# Side-chain changes at the interface of a minibinder and a thioesterase domain

The surface covered by the binder combines an exposed β-strand edge with neighbouring helices and loops. It belongs to a thioesterase domain-containing protein from Kickxellaceae, and the sequence used may be a single domain of that protein. All structures and binding effects described here come from computation rather than experiment.

Target sequence: MTAAPEFTSPVPAEELTRRAETYHKQLLASNVKLTTPPVSRLQLVSIKPTGAKGDRVTSAFLTFTFSVENTDCNTWGTIHGGCVFTLFNAAGKIATAVVANGAKKIVSTDLTTNYLAGVPVNSTVTLEIECLRTTKSIGFLRGCIKDEKGNLAYIATQNVSFEL

Starting binder, 68 residues: MARYTLTLTRDGKSQEFDFDEEFEKMIKELKENSGLSDEEIEEEAIDSVGYLFAAFVKDGDRFSLRRR

Predicted complex (target, then binder):
């Protein structure tokens, strides 16, 4: 009995990584954003293409890690809700850039987050985000953040708009 | 003229906030003080409003930002 066949991506892993890294750097290019510090600490762990049509990847699942620092937290030492929102916002744009090659001006048009549990300072969390599908100008995403024990702490759904 | 609604749902009750005035104020301040391009200003305004206002959420809350 063999395992199910692995998905064969029409786009090399190195190219998908390049797309992610390029857009991540674009998000960090402005030094006046309040959101640059937490966004700069997202670390891409993996990109798993999850769908393809012809020579294009049509969906992808990305995993990041993020180390929670004091500046990300409320006065009780847990990550504040704005930081969580920002992480999903940035990760979703990066995931869109991976799927929609050449996408620019990626802006969240709907981002909804459910806050399930607090995460303490000095934790390293895992952020998972999937770009489920794109049109010529809209991306659809879902994501979660898991604490160090693997428990769901936050979940999100997101739409973005972009230009090619 | 982008228009946005923020929604906080807590204890089964939802409250919507039209953030048009806040976005306009943020955009005006960024135009006057930041050196950012028009494209960067809208993105920064959205990111900043989301960052600042979601800071008020608690465990059990649902928070959304939506462009109309």
């Amino acid at each position: 009995m063999t395992a199910a066949p692995e998905f064969t991506s029409p786009v090399p892993a190195e190219e998908l990584t390049r797309r992610a890294e390029t857009y991540h750097k674009q998000l960090l290019a402005s030094n006046v954003k309040l959101t640059t510090p937490p966004v700069s600490r997202l670390q891409l762990v993996s990109i798993k293409p999850t769908g393809a049509k012809g020579d294009r990847v049509t969906s992808a699942f990305l995993t990041f890690t993020f180390s929670v620092e004091n500046t990300d937290c409320n006065t009780w030492g847990t990550i504040h809700g704005g930081c969580v929102f920002t992480l999903f916002n940035a990760a979703g744009k990066i995931a869109t850039a991976v799927v929609a090659n050449g996408a620019k001006k990626i802006v969240s048009t709907d981002l909804t987050t459910n806050y399930l549990a607090g995460v303490p300072v000095n934790s390293t969390v895992t952020l998972e985000i999937e770009c489920l599908r794109t049109t010529k100008s809209i991306g659809f995403l879902r994501g979660c953040i898991k604490d160090e024990k693997g428990n769901l702490a936050y979940i999100a759904t997101q739409n973005v708009s972009f230009e090619l | 003229m982008a228009r946005y609604t923020l929604t906080l749902t807590r204890d089964g009750k939802s409250q919507e906030f039209d953030f048009d005035e806040e976005f306009e104020k943020m955009i005006k301040e960024l135009k006057e003080n930041s050196g950012l391009s028009d494209e960067e200003i809208e993105e920064e305004a959205i990111d900043s409003v989301g960052y600042l206002f979601a800071a008020f959420v608690k465990d059990g809350d649902r928070f959304s930002l939506r462009r109309r």

The binder's third strand pairs with the target's edge strand from Thr109 to Tyr115. Its second helix lies across the target's Gly82, Phe85, Asn89 and Lys93, and also reaches Leu34 and His80. Each candidate applies one or more binder mutations to the current lead, the best design up to that point, and is compared with it.

## 1. A55Y, L65M and R67K

Together, A55Y, L65M and R67K improve predicted binding, and this candidate becomes the current lead. In the binder's second helix, Ala55 only grazes the target, whereas the larger Tyr55 rests against the target's His80. On the strand, Met65 and Lys67 preserve the backbone hydrogen bonds to the target's Leu111 and Thr109, and Met65 still meets Phe85. The tyrosine is a plausible source of the gain, but its contribution is not isolated.

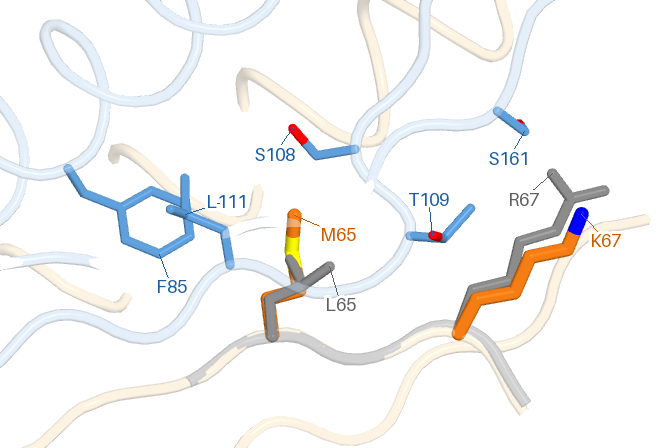
L65M and R67K near the target's Phe85, Thr109 and Leu111, with old side chains gray, new ones orange and target residues blue. These views use one predicted model apiece and draw its polar contacts as dashes; the text goes by what most predictions agree on, which may be fewer bonds.

## 2. E44D, D47H and Y55R

Predicted binding is reduced by E44D, D47H and Y55R. The binder's His47 gives up the aspartate's salt bridge to the target's Lys93, keeps a hydrogen bond to Asn89 and adds one to Thr35. Binder Asp44 takes over the salt bridge, while Arg55 stays against the target's His80. With so much compensation, the contacts do not reveal which mutation is costly.

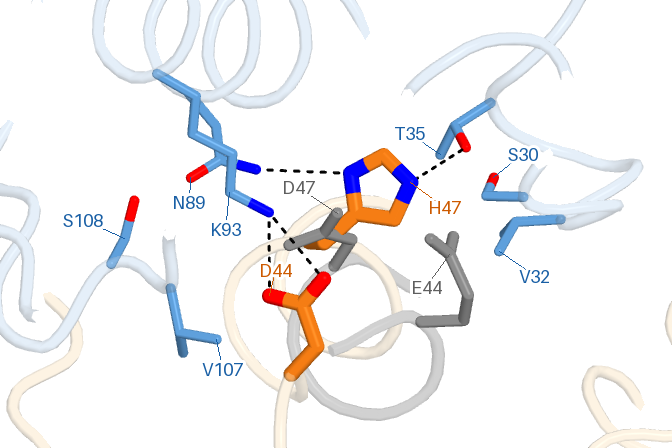
D47H and E44D with the target's Val32, Thr35, Asn89 and Lys93.

## 3. A54E

A54E alone reduces predicted binding. The binder's Ala54, in the second helix, touches the target's Phe85 and forms a backbone hydrogen bond with Gly82. Glu54 makes no lasting contact, and the binder's Tyr51 loses its hold on the target's His80. A backbone approach this close probably leaves no room for a long, charged side chain.

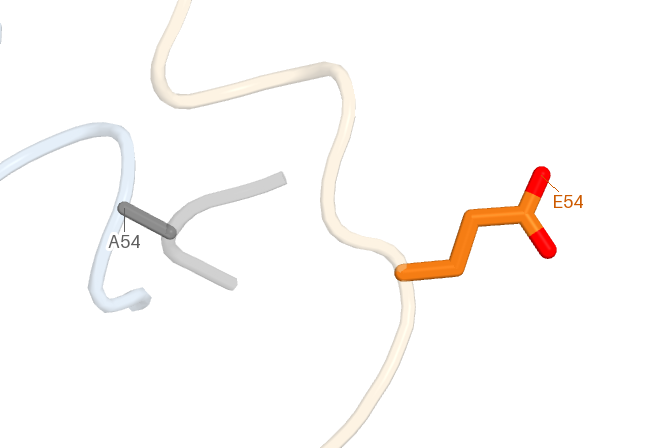
A54E, with the old binder laid onto the new pose and no target residue near enough to be drawn.

## 4. F63L

With F63L, predicted binding is essentially unchanged. This binder strand position keeps its backbone hydrogen bond to the target's Thr113, although the smaller leucine no longer reaches Phe85. The aromatic ring appears dispensable, but the current lead keeps it.

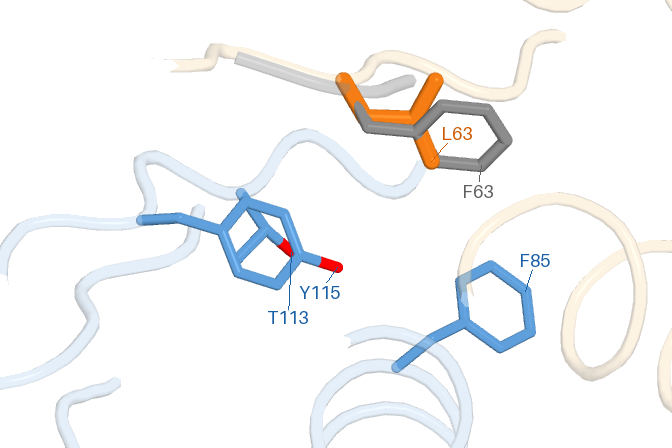
F63L among the target's Phe85, Thr113 and Tyr115.

## 5. E44R

The charge reversal E44R reduces predicted binding. In the binder's second helix, Glu44 lies against the target's Lys33, whereas Arg44 turns to Val32 and hydrogen-bonds to the backbone of Ser30. The new contacts bring no net benefit, perhaps because a positive charge sits poorly near the target's Lys33 and Lys93.

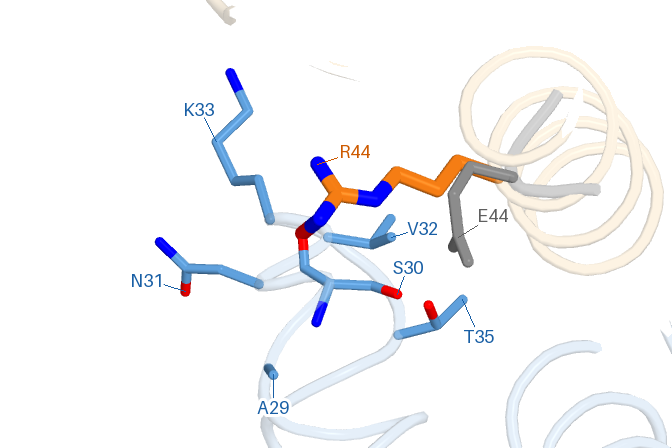
E44R beside the target's Ser30, Val32 and Lys33.

## 6. D47M

D47M improves predicted binding and is carried forward into the current lead. The binder's Asp47 forms a hydrogen bond to the target's Asn89 and a salt bridge to Lys93; Met47 exchanges both for packing against Phe85 and Asn89. A flexible, nonpolar side chain probably suits the phenyl ring better and avoids the cost of stripping water from a carboxylate. The polar partners are still served, since the binder's Glu43 now hydrogen-bonds to Asn89, and both Glu43 and Glu44 pair with Lys93.

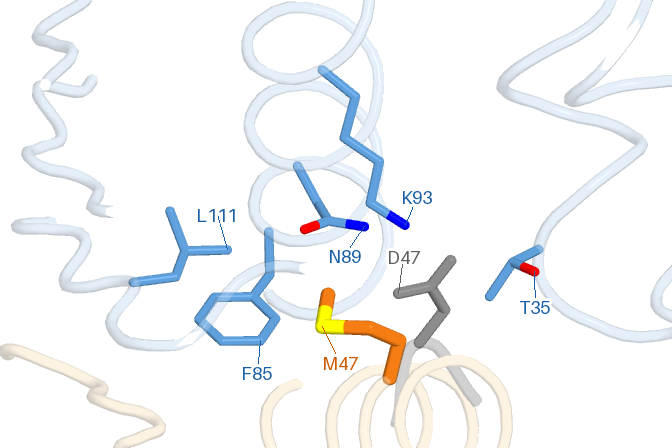
D47M with the target's Phe85, Asn89 and Lys93.

## 7. E43H, F53L and F63L

The combination of E43H, F53L and F63L leaves predicted binding about the same. The binder's His43 replaces the salt bridge to the target's Lys93 with a hydrogen bond and packing, while still bonding to Asn89 and the Ser108 backbone. Binder position 53 has no stable target contact before or after, and Leu63 this time does reach the target's Phe85.

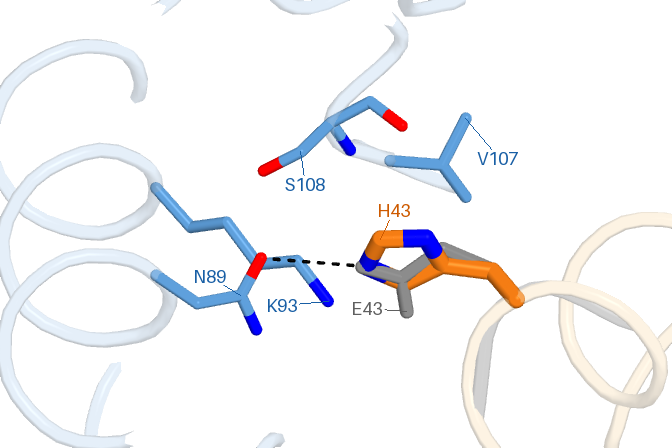
E43H facing the target's Asn89, Lys93, Val107 and Ser108.

## 8. E43H

On its own, E43H also leaves predicted binding unchanged. The binder's histidine hydrogen-bonds to the target's Asn89 and Lys93 and lies against Val107 and Ser108, but lacks the glutamate's salt bridge and its bond to the Ser108 backbone. Hydrogen bonding and close fit thus seem able to stand in for negative charge at this helix position.

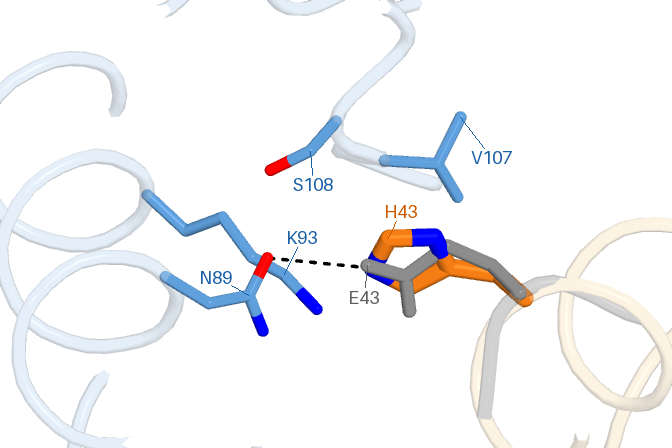
E43H as a single mutation, near the target's Asn89, Lys93, Val107 and Ser108.

## 9. E43H, A54G and F63L

No clear change in predicted binding follows from E43H, A54G and F63L. The binder's His43 again engages the target's Asn89 and Lys93, and Leu63 touches both Phe85 and Tyr115. Binder Gly54 loses the alanine's packing against the target's Gly81 but retains backbone hydrogen bonds to Gly81 and Gly82. This suggests that close approach matters more than the methyl group.

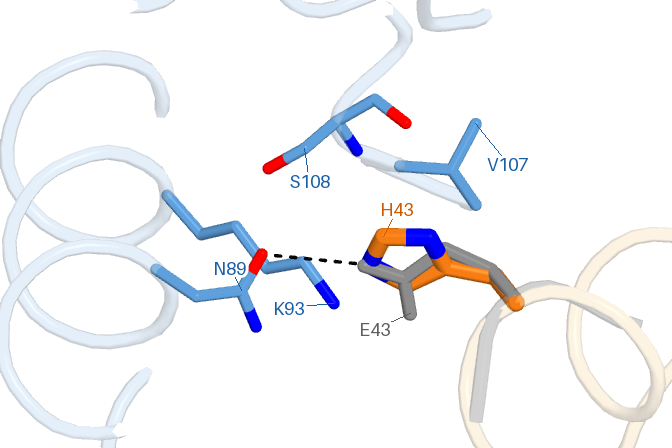
E43H surrounded by the target's Asn89, Lys93, Val107 and Ser108.

## 10. G50L, M65Q and K67L

Introducing G50L, M65Q and K67L reduces predicted binding. The binder's Leu50 packs against the target's Phe85, which glycine scarcely reaches. On the binder's strand, Gln65 trades methionine's packing on the target's Ser108 and Thr109 for a hydrogen bond to the Ser108 backbone, while Leu67 keeps the lysine's contacts. Binder Glu44 also loses its salt bridge to the target's Lys93. Crowding or an amide beside Phe85 could be responsible, but the effects cannot be separated.

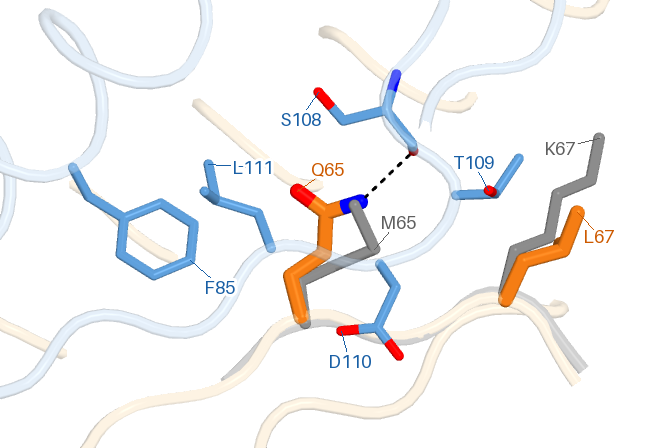
M65Q and K67L along the target's Ser108 to Leu111, with Phe85 nearby.

## 11. R62E

R62E leaves predicted binding effectively unchanged. Like the arginine, the binder's Glu62 lies across the target's Thr112 and Asn114. It adds a hydrogen bond to Asn114, while binder Ser64 loses one to Thr112. These neutral, polar target residues appear to accept either charge.

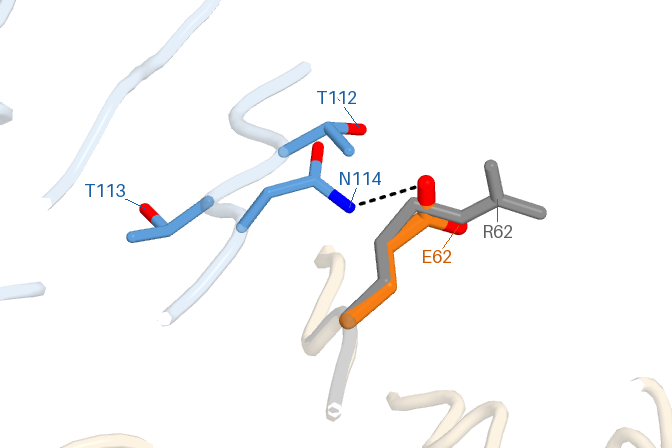
R62E over the target's Thr112, Thr113 and Asn114.

## 12. E44Y

Predicted binding is greatly reduced by E44Y. The binder's Tyr44 still touches the target's Val32 but cannot form the glutamate's salt bridge to Lys93. Nearby contacts also shift, with binder Leu30 leaving the target's Val32 and binder Glu43 leaving Val107. The loss of charge and the added bulk probably both contribute.

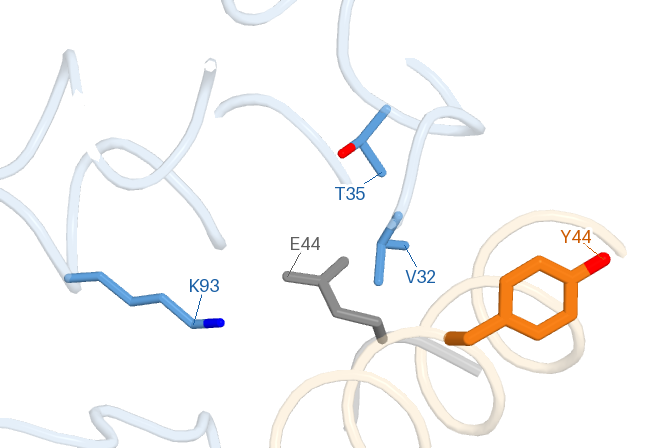
E44Y near the target's Val32, Thr35 and Lys93.

## 13. E43H, A54G and D59P

Taken together, E43H, A54G and D59P make little difference to predicted binding. The binder's His43 and Gly54 keep their hydrogen bonds much as in candidate 9. In the loop before the binder's third strand, Pro59 retains contact with the target's Ala117 but loses the aspartate's contact with Leu116 and its hydrogen bond to the Gly118 backbone. That bond seems not to be essential.

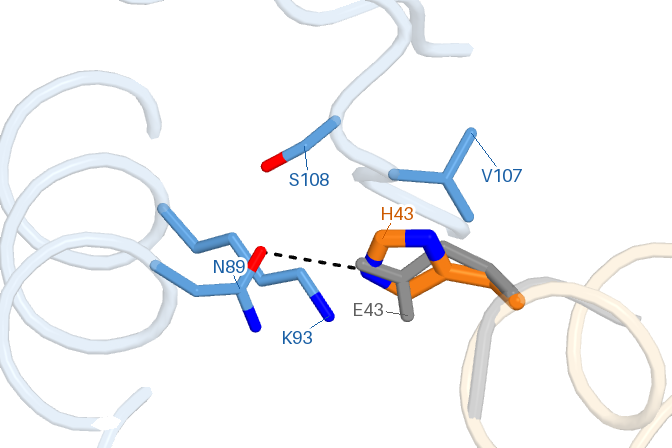
E43H alongside the target's Asn89, Lys93, Val107 and Ser108.

## 14. G50A

Predicted binding holds steady with G50A. The added methyl group lets this binder helix position touch the target's Phe85, which glycine only skims. There is apparently room for alanine, though the extra contact yields no clear advantage.

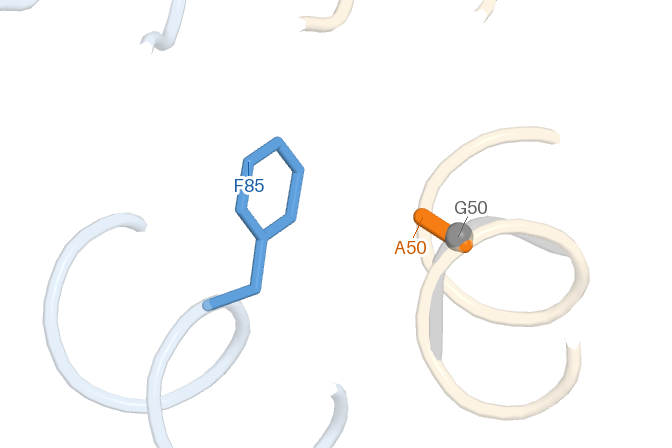
G50A next to the target's Phe85.

## 15. A54Q, D61M and R62S

A large reduction in predicted binding accompanies A54Q, D61M and R62S. The binder's Gln54 loses the backbone hydrogen bonds to the target's Gly81 and Gly82, and binder Tyr51 loses its bond to His80. The strand changes look milder: binder Met61 keeps its backbone bond to the target's Tyr115, and Ser62 leaves Thr112 but still touches Asn114. The resemblance to A54E points to crowding at position 54, although Gln54 is not tested alone.

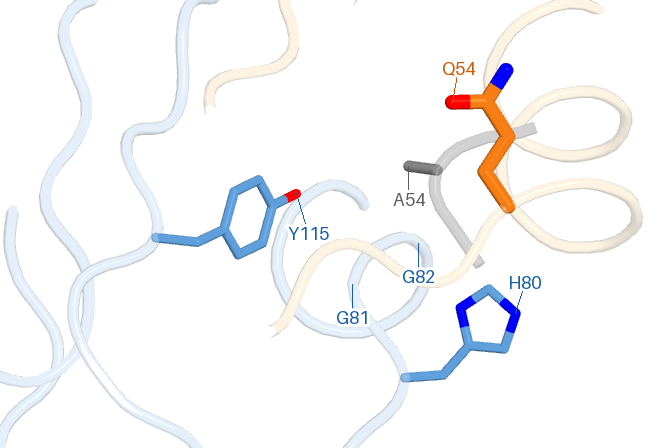
A54Q with the target's His80, Gly81, Gly82 and Tyr115.

## 16. E44N, L52M and F63I

E44N, L52M and F63I together reduce predicted binding. The binder's Asn44 stays against the target's Val32 but, being neutral, forfeits the salt bridge to Lys93. Binder Met52 keeps the contact with the target's Leu34, and Ile63 keeps Phe85 while adding Tyr115. The missing salt bridge is the likeliest cause, though the other mutations may contribute.

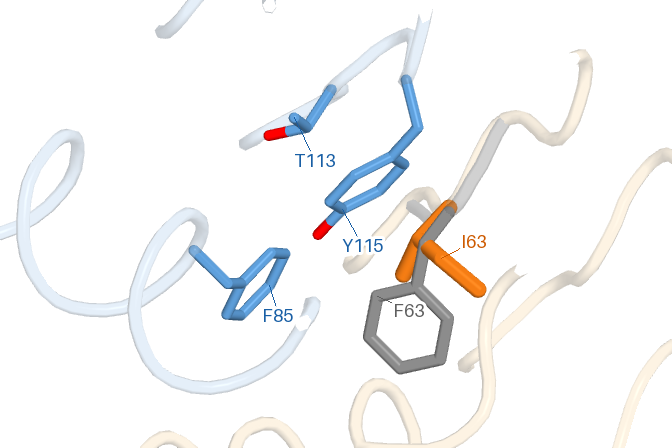
F63I beside the target's Phe85, Thr113 and Tyr115.

## 17. S34A, D59N and D61T

After S34A, D59N and D61T, predicted binding is much the same. Binder loop position 34 goes from marginal contact to no consistent contact. The binder's Asn59 stays against the target's Leu116 and Ala117 without bonding to Gly118, and Thr61 adds packing on Tyr115 while keeping the backbone bond. Neither aspartate's charge appears necessary.

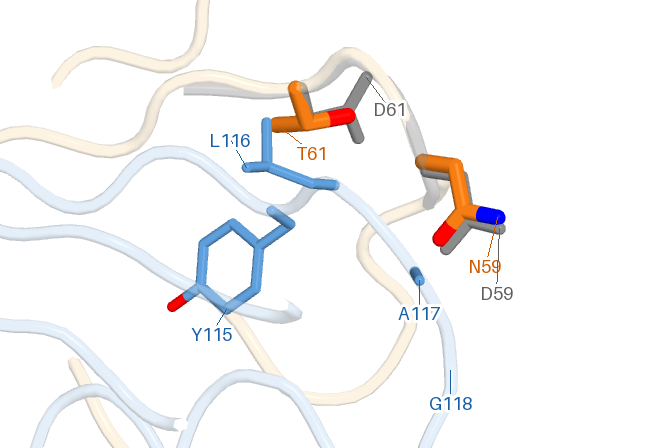
D59N and D61T near the target's Tyr115 to Gly118.

## 18. M26F, K58E and R62A

M26F, K58E and R62A leave predicted binding about unchanged. In the binder's first helix, Phe26 reaches the target's Leu34, which methionine only brushes. Binder position 58 remains barely in contact with the target's Tyr115, and Ala62 gives up the arginine's packing on Thr112 and Asn114. These positions may matter little, or a small gain may offset a small loss.

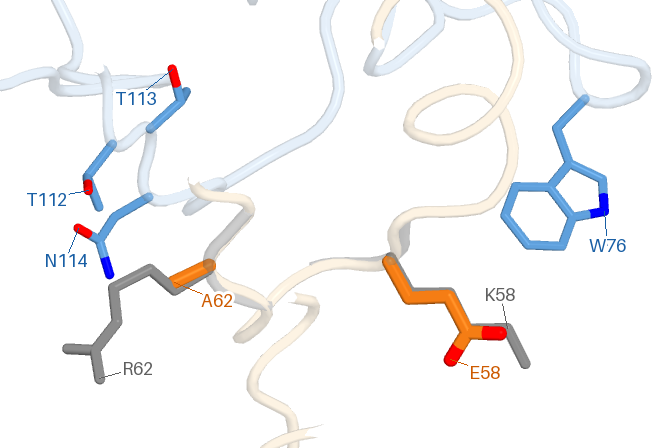
R62A and K58E with the target's Trp76, Thr112, Thr113 and Asn114.

## The resulting design and the preferences of the target

The best design overall is candidate 6, which carries D47M, A55Y, L65M and R67K. Its predicted binding is greatly improved over the starting binder, and its interface is modelled with confidence.

Final binder: MARYTLTLTRDGKSQEFDFDEEFEKMIKELKENSGLSDEEIEEEAIMSVGYLFAYFVKDGDRFSMRKR

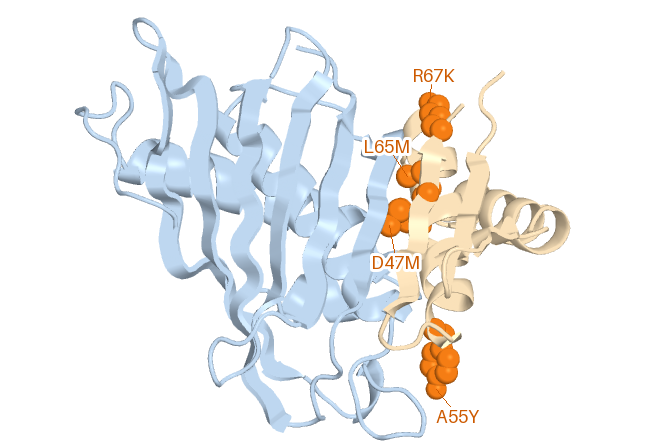
The final complex, with the target pale blue, the binder pale orange and side chains that differ from the start as orange spheres.

The predictions favor a binder whose residues 60 to 67 pair through their backbone with the target's edge strand, beside a helix that covers the target's Phe85. Nonpolar side chains suit the binder positions around that ring: methionine at 47, the only single mutation to improve predicted binding, phenylalanine or leucine at 63, and methionine at 65. Binder Tyr51 and Tyr55 pack against the target's His80, although Tyr51 is never varied and the benefit of Tyr55 is not isolated.

Near the target's Lys93, the predictions favor glutamate at binder position 44. Every candidate that replaces it fares worse, including the one with aspartate, so reach may matter as well as charge. Binder position 43 accepts glutamate or histidine, both able to hydrogen-bond to the target's Asn89, and positions 59 and 62 tolerate varied side chains.

Finally, the predictions favor alanine or glycine at binder position 54, against the target's Gly81 and Gly82, and tolerate either at position 50. The main changes to avoid are a long side chain at 54 and a bulky or positively charged one at 44.